Scientist: The target is FAM136A from Xenopus laevis: MAEEHQNRLQNAVDSMVKSLERDNIRKMQGKMFRCSAQCCEDNGASMQQVHHCIERCHTPLAQAQSLVTTELERFQNRLSRCTMNCSDQAKDAFDSGSKEAQVKAQLEGCVIKCAEEHMNLIPSMTKKLKDALAQADK

The starting binder is a nanobody, numbered sequentially along its chain: QVQLVESGGGLVQPGGSLRLSCAASGFSLIFYRMTWVRQAPGKGPEWIAVILGNGITYRTDSTKGRFTISRDNAKNTLYLQMTSLKPEDTALYYCAKLKLLGDEIDYRGPGTQVTVSS

This is the structural model for those sequences.
Amino acid sequence: MAEEHQNRLQNAVDSMVKSLERDNIRKMQGKMFRCSAQCCEDNGASMQQVHHCIERCHTPLAQAQSLVTTELERFQNRLSRCTMNCSDQAKDAFDSGSKEAQVKAQLEGCVIKCAEEHMNLIPSMTKKLKDALAQADK
Amino acid sequence: QVQLVESGGGLVQPGGSLRLSCAASGFSLIFYRMTWVRQAPGKGPEWIAVILGNGITYRTDSTKGRFTISRDNAKNTLYLQMTSLKPEDTALYYCAKLKLLGDEIDYRGPGTQVTVSS
């Protein structure tokens, strides 16, 4: 039960990441390569000037990658705190004399709820990331 | 299709250095936590180092700072720079992609053998 919900959540986040790469990051990577190639066309530039030019071309893509990975880490940390709270509640129930079968069912239900709540966040997280990537691509 | 292929292992003398590579295909490694694990004969797997999607790295204390994980995002390749190698570092070294959620390994490579011997 809980395992199925966690796998569905994992698959949904994977699908979001693939969509962000295909629709946003890949375009920015293409721009970065074209920008870098233009840096190499100035026959009068020093080697240091060409390297600095190329470094500037990479900045928008690097910022975009950081935005996505930072948000994914925040999502992971939020989910981890949710499931840790489930474990704490189960321990409290066990220490208070609840039967092991009841404690186990409570823990499983709580973890399923964490997965479902986080599944519901994916549409707004996707929109937030796409908007931020569009802004970074300006 | 996800694939991880390690290379760069071999026979090396104590005190030597090696750089292991892990070529990734089928996914962009910048979004995933990537790790190196080693397994010596007759022992269980030992975690060596992890690099997070944001580039932050962590490593085991047992190698005492001799091993450094890094990546090249443009080549979609993970690295392990090993220095001051000791006979106890002899093991099969493999890279692994972790699931986005939790610390579980999603895919691993077949590994590359490192043998440290005089």
């Amino acid at each position: 039960m809980a395992e199925e919900h966690q796998n569905r959540l994992q698959n949904a986040v994977d699908s979001m990441v693939k969509s962000l790469e295909r629709d946003n990051i890949r375009k920015m990577q293409g721009k970065m390569f074209r920008c870098s190639a233009q840096c190499c066309e100035d026959n009068g530039a020093s080697m240091q000037q060409v390297h600095h030019c190329i470094e500037r071309c990479h900045t928008p893509l690097a910022q975009a990658q950081s935005l996505v990975t930072t948000e994914l880490e925040r999502f992971q940390n939020r989910l981890s705190r949710c499931t840790m709270n489930c474990s704490d509640q189960a321990k409290d129930a066990f220490d208070s004399g609840s039967k092991e079968a009841q404690v186990k069912a409570q823990l499983e239900g709580c973890v399923i709820k964490c997965a479902e709540e986080h599944m519901n966040l994916i549409p707004s997280m996707t929109k937030k990331l796409k908007d931020a990537l569009a802004q970074a691509d300006k | 299709q996800v694939q991880l292929v390690e290379s760069g292992g071999g026979l090396v003398q104590p005190g030597g250095s090696l750089r292991l590579s892990c070529a990734a295909s089928g996914f962009s490694l910048i979004f995933y936590r990537m790790t190196w694990v080693r397994q010596a004969p007759g022992k269980g797997p030992e975690w060596i180092a992890v690099i997070l999607g944001n580039g932050i790295t962590y490593r085991t204390d047992s190698t005492k700072g001799r091993f450094t994980i890094s990546r090249d995002n443009a080549k979609n390749t993970l690295y392990l720079q090993m220095t001051s190698l000791k006979p106890e570092d002899t093991a099969l070294y493999y890279c692994a992609k972790l699931k986005l959620l939790g610390d579980e390994i999603d895919y691993r490579g077949p590994g590359t053998q490192v043998t440290v011997s005089s």

Where does it sit?

Colleague: Against target helices, where hydrophobic V13, V17, V68, F75 and L79 lie among polar residues such as Q10, D14, E73 and Q76. All structures and binding effects here are computed, and none is measured.

Scientist: What does K99S do in the binder's CDR3?

Colleague: Predicted affinity decreases. K99 rests against target Q10, and serine may be too short to replace it. The mutant cannot be placed reliably, so that remains a guess.

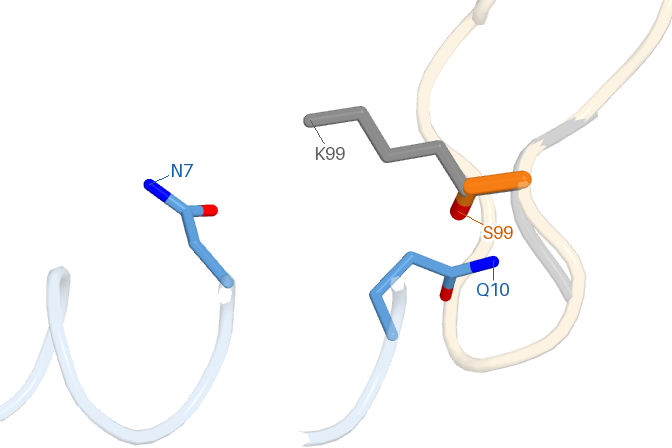
K99S near target N7 and Q10, with the old side chain gray, the new one orange and target residues blue. These views use one predicted model apiece and draw its polar contacts as dashes; the text counts only contacts that most of the models share.

Scientist: And Y32V, in CDR1?

Colleague: Predicted affinity is about the same. Valine gives up tyrosine's hydrogen bond to target D14, while binder L101 gains contact with target V13, perhaps compensating. The starting design remains the template.

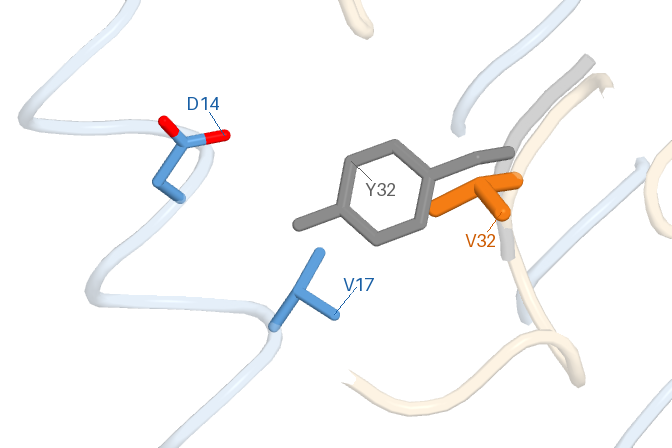
Y32V beside target D14 and V17.

Scientist: What about F31H in CDR1 with L101E in CDR3?

Colleague: This is expected to be a far weaker binder. F31 lies against target V17, I25 and V68, and L101 against target L9, Q10, F75 and L79. No dependable pose emerges for the mutant. Polar replacements probably suit these largely hydrophobic patches poorly, though their effects can't be separated.

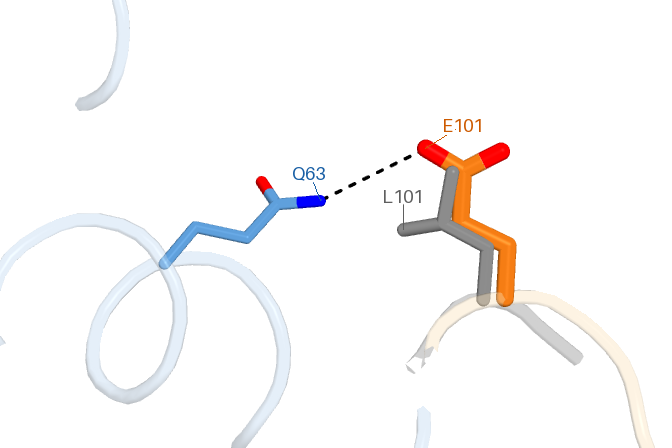
L101E near target Q63, with the old binder laid onto the new pose.

Scientist: How does I30H fare in CDR1?

Colleague: It leaves predicted affinity essentially unchanged. Histidine keeps isoleucine's contact with target Q65 and adds T69. Binder N54 gains hydrogen bonding to target E73, but binder G102 loses its backbone bond to target Q76, possibly an even trade.

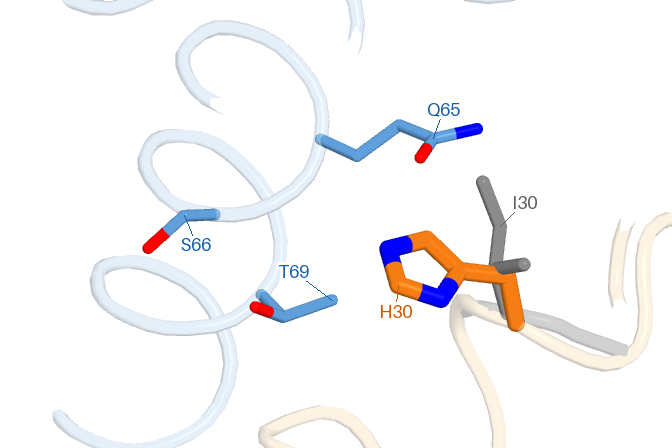
I30H with target Q65, S66 and T69.

Scientist: And L100N in CDR3?

Colleague: That is expected to reduce affinity. Leucine covers target V13, D14 and V17, whereas the mutant's placement is uncertain. Asparagine is similar in size but polar, which suggests that hydrophobicity matters here.

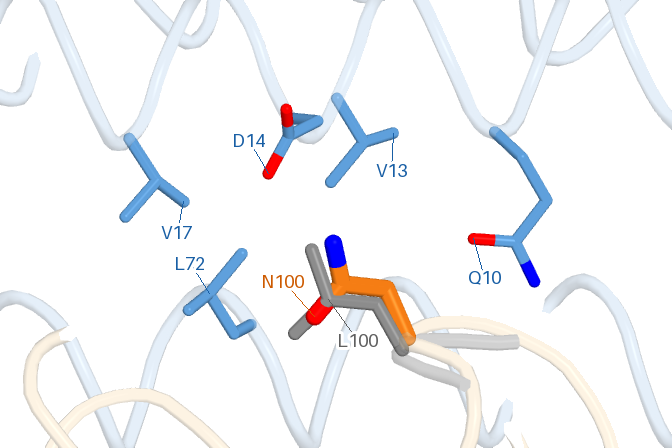
L100N among target Q10, V13, D14, V17 and L72.

Scientist: Suppose Y32R comes with N54Q in CDR2?

Colleague: Predicted affinity is lower. In the template, Y32 hydrogen-bonds to target D14 and N54 only grazes target T69. Without a trustworthy pose for the mutant, the contacts can't say which substitution is responsible.

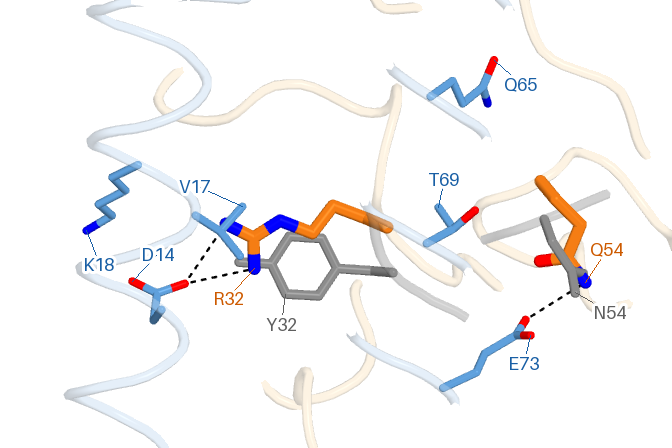
Y32R and N54Q with target D14, V17, T69 and E73.

Scientist: What does N54R do?

Colleague: Predicted affinity increases, and this mutant becomes the template. Arginine trades a faint contact with target T69 for faint ones with S66 and E73. Binder F31 picks up target T69, while binder G102 loses its bond to target Q76. These small changes don't clearly explain the gain.

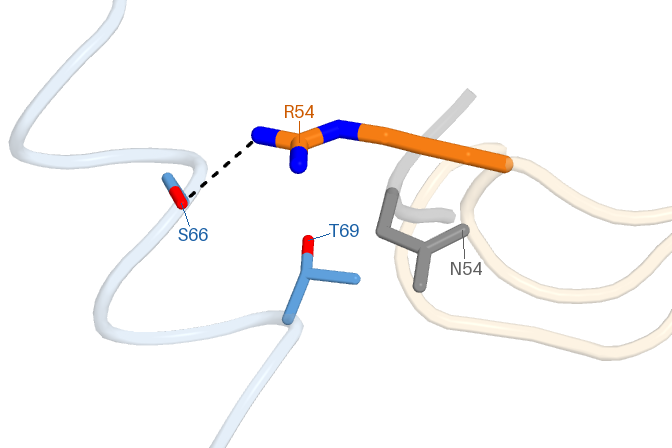
N54R near target S66 and T69.

Scientist: How about I30Y with F31T?

Colleague: Predicted affinity holds steady, so neither is kept. F31 sits against target V17, V68, T69 and L72, while threonine only skims the surface. In a shifted pose, Y30 takes over target V68, T69 and L72, where isoleucine hardly reached. One aromatic ring may be standing in for the other.

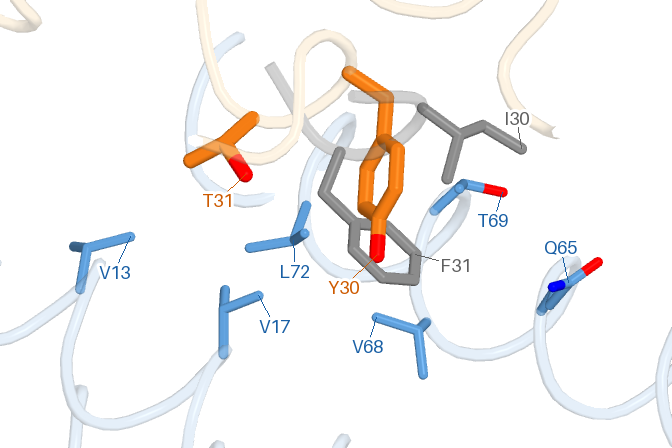
I30Y and F31T with target V17, V68, T69 and L72.

Scientist: And Y32R with K97R in CDR3?

Colleague: The pair is expected to reduce affinity. R32 forms a salt bridge with target D14 but lacks tyrosine's packing against D14 and V17. R97 loses lysine's light touch on target Q10 and D14. A new salt bridge need not repay what is given up, although neither substitution is isolated here.

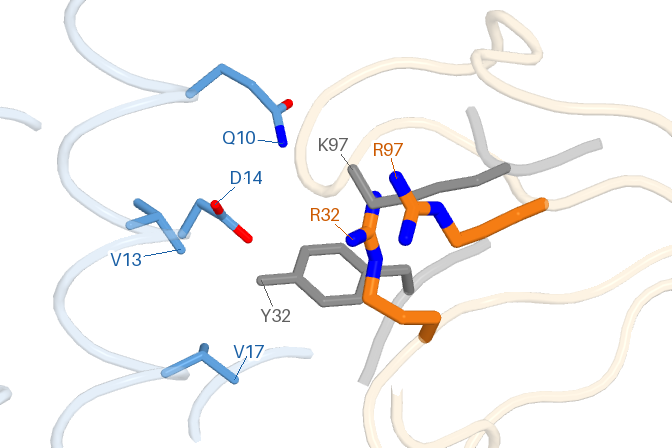
Y32R and K97R with target Q10, V13, D14 and V17.

Scientist: What happens with F31I?

Colleague: It is expected to be a weaker binder. Isoleucine keeps target L72 and finds V13, but loses V17, V68 and T69. The pose moves, and binder L100 loses its backbone hydrogen bond to target Q10. Hydrophobicity alone seems insufficient to replace the broad ring.

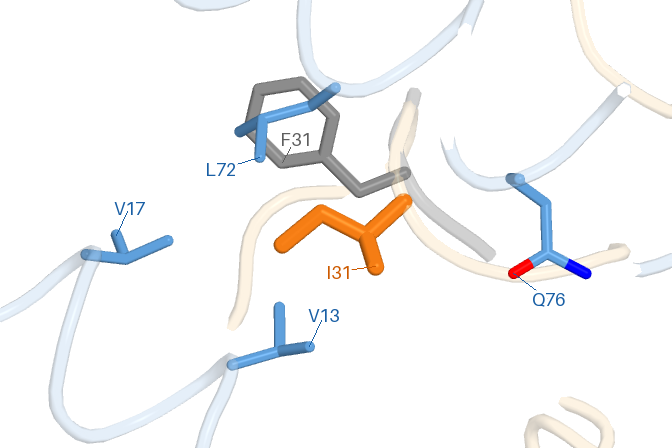
F31I near target V13, V17, L72 and Q76, with the old binder laid onto the new pose.

Scientist: And K99Y?

Colleague: There is no real change in predicted affinity. Tyrosine leans on target Q10, which lysine only brushes, and binder G102 regains its bond to target Q76. Binder Y32 loses target V17, however, which may offset that. The template keeps lysine.

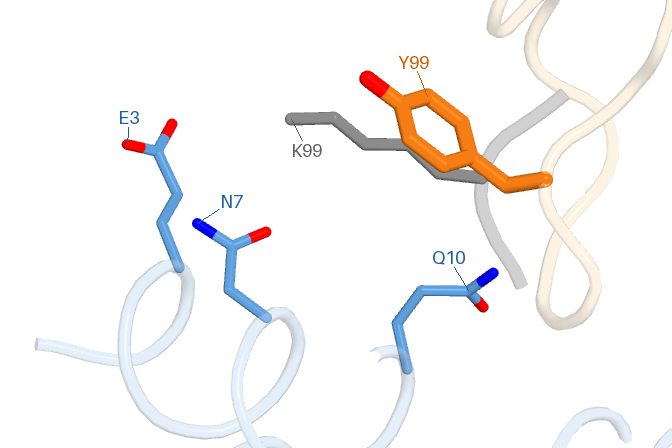
K99Y beside target E3, N7 and Q10.

Scientist: What if R54D reverses the charge in CDR2?

Colleague: Predicted affinity is similar. Arginine's marginal contacts give way to aspartate resting on target T69, close to the like charge of target E73. Since either charge is tolerated, positive charge probably doesn't explain the earlier gain from N54R. Arginine stays.

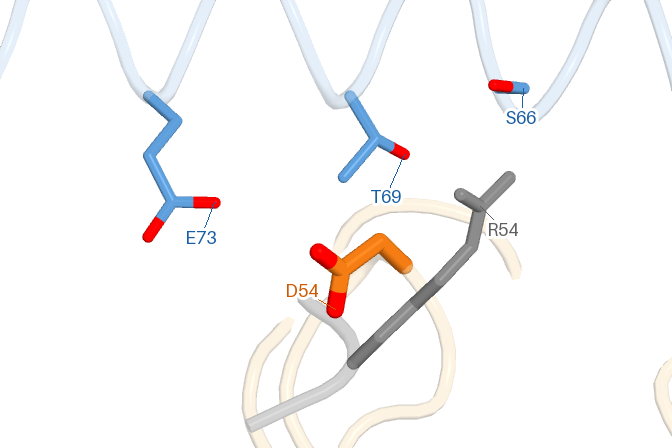
R54D with target S66, T69 and E73.

Scientist: How does F31S with K97Y fare?

Colleague: Predicted affinity is again comparable, and neither carries forward. Serine replaces the ring's packing with hydrogen bonds to target D14 and, through the backbone, Q76. Y97 makes no lasting contact. The pose shifts and binder I30 reaches target V17 and L72, so a neighbor may again be covering for phenylalanine.

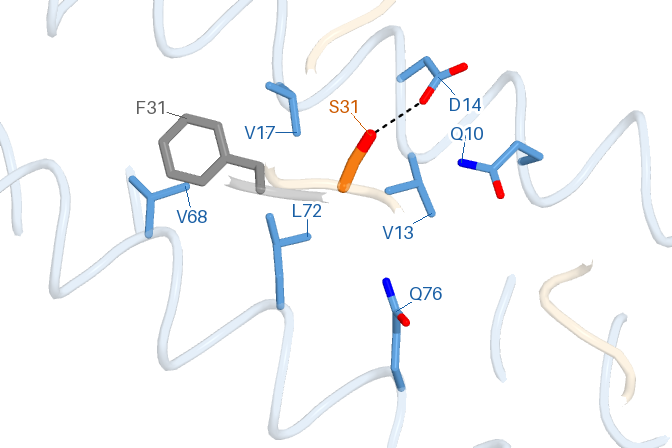
F31S among target D14, V17, V68, L72 and Q76.

Scientist: What about K99G?

Colleague: This is expected to be a stronger binder, and it becomes the template. Like lysine, glycine scarcely meets target Q10, but contacts change around it. Binder R33 hydrogen-bonds to target Q76, binder K97 forms a salt bridge with target D14, and binder L100 reaches target L79, though binder L101 leaves target L9. Serine lowered predicted affinity in the starting design, so glycine's backbone freedom is a likelier cause than simply removing lysine.

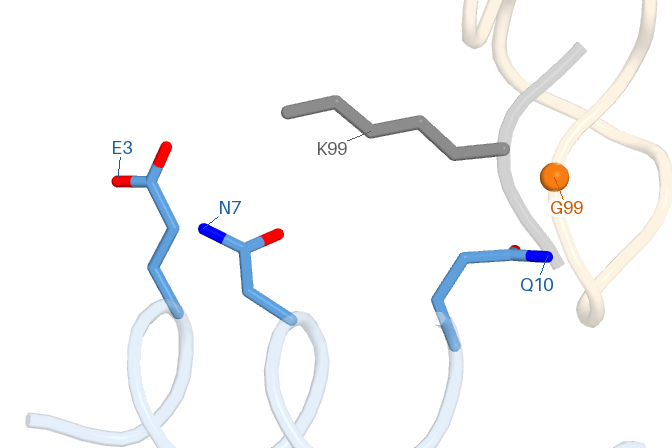
K99G near target E3, N7 and Q10.

Scientist: And G55R in CDR2 with L101T?

Colleague: Predicted affinity stays level, so the template stands. Arginine makes a salt bridge with target E73 where glycine had no stable contact, and threonine keeps leucine's contact with target L79. Binder R54 gains target A62 and Q65, while binder F31 loses target T69. The contacts don't show why the additions bring no net benefit.

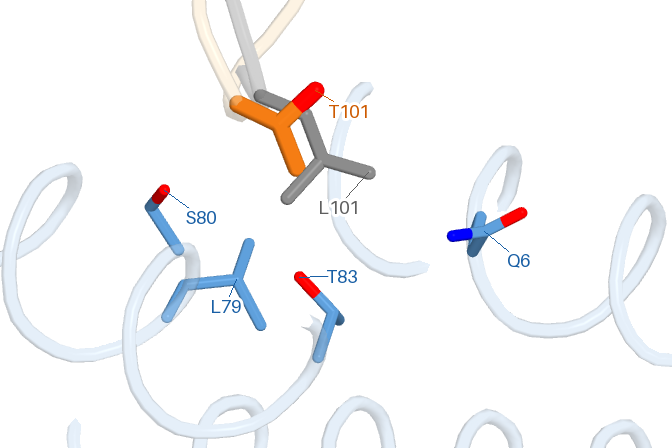
L101T with target Q6, L79, S80 and T83.

Scientist: What do Y32L and D106Y do together?

Colleague: Predicted affinity decreases sharply. In CDR3, Y106 removes a negative charge near target D14, touches target N7 and Q10, and hydrogen-bonds to N11. But L32 keeps only target V17, losing D14, and binder F31 loses target V17 and T69. Disturbing CDR1 may outweigh the new contacts, though either substitution could be the cause.

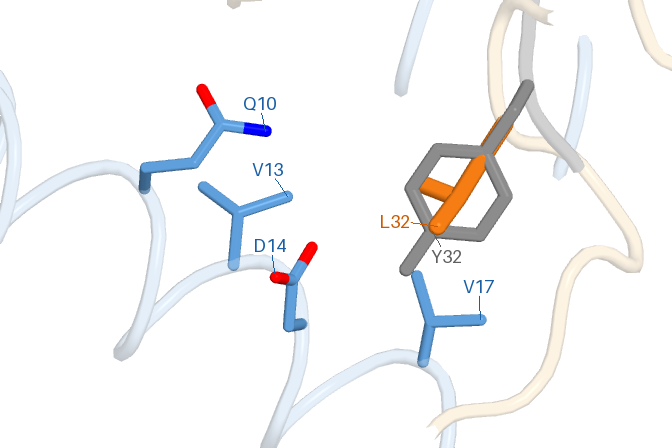
Y32L beside target Q10, V13, D14 and V17.

Scientist: And G55R with L100I?

Colleague: Predicted affinity is slightly higher, and both enter the template. R55 again pairs with target E73. Isoleucine retains the backbone bond to target Q10 and packing against Q10, V13 and L79, while exchanging L9 for F75 and Q76. Its branched shape may fit better between the helices, but the small gain belongs to the pair.

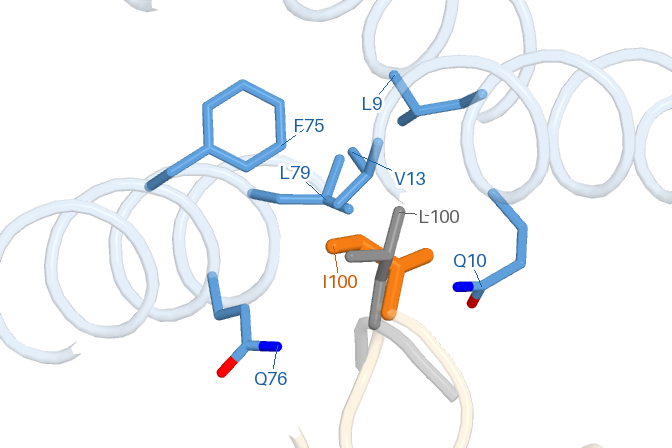
L100I among target L9, Q10, V13, F75, Q76 and L79.

Scientist: How about F31L with G99D?

Colleague: That is expected to be a much weaker binder. Leucine keeps target V17, I25 and V68 and adds E21, but loses Q65 and T69. D99, like glycine, just brushes target Q10. The pose shifts, breaking the bonds from binder R33, R54 and K97 to target Q76, Q65 and D14, respectively. Losing the ring, the flexible glycine or both could be responsible.

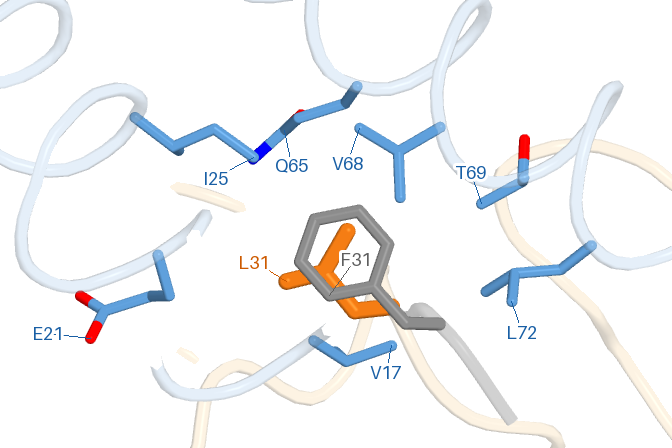
F31L with target V17, E21, I25, Q65, V68 and T69.

Scientist: And L101T by itself?

Colleague: Predicted affinity hardly moves, so leucine stays. Threonine preserves the contact with target L79 and adds Q6. Binder I100 gains a backbone bond to target Q76 but loses L79. In this template, position 101 appears not to require a large hydrophobic side chain.

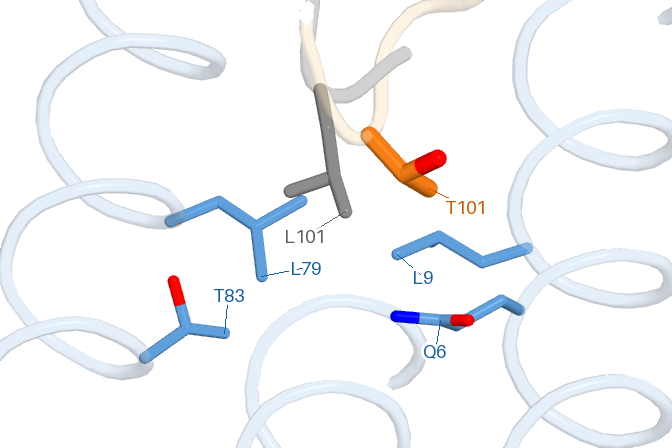
L101T near target Q6, L9, L79 and T83.

Scientist: Which design is best overall?

Colleague: The one carrying N54R, G55R, K99G and L100I: QVQLVESGGGLVQPGGSLRLSCAASGFSLIFYRMTWVRQAPGKGPEWIAVILGRRITYRTDSTKGRFTISRDNAKNTLYLQMTSLKPEDTALYYCAKLGILGDEIDYRGPGTQVTVSS

It is expected to be a far stronger binder than the starting design, with moderate confidence in its modelled interface.

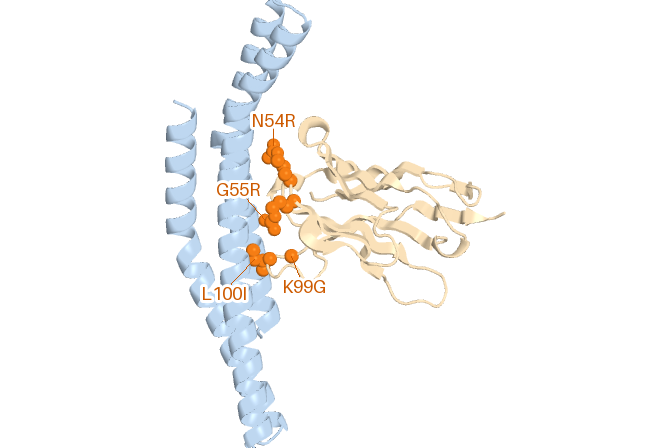
The whole final complex, with the target pale blue, the binder pale orange and side chains that differ from the start as orange spheres.

Scientist: So what does this target want from a binder?

Colleague: The predictions favor hydrophobic anchors in CDR1 and CDR3. Binder F31 spreads its ring across target V17, I25 and V68, and an aliphatic residue at binder position 100 meets target V13, F75 and L79 while its backbone bonds to Q10. Glycine is preferred at 99, probably because it lets the loop settle.

Polar contacts surround these anchors: binder Y32 and K97 engage target D14, binder R33 meets target Q76, and binder R54 and R55 reach target Q65 and E73. There is some latitude, since aspartate at 54, threonine at 101 and, in the starting design, valine at 32 each leave predicted affinity about level.

The predictions disfavor asparagine at 100, serine at 99, and replacing F31 unless a neighbor covers its patch. Combinations containing R32, L32, D99 or E101 also fare poorly, though individual blame is uncertain. Above all, they favor keeping the hydrophobic packing intact, since an added salt bridge does not by itself ensure higher predicted affinity.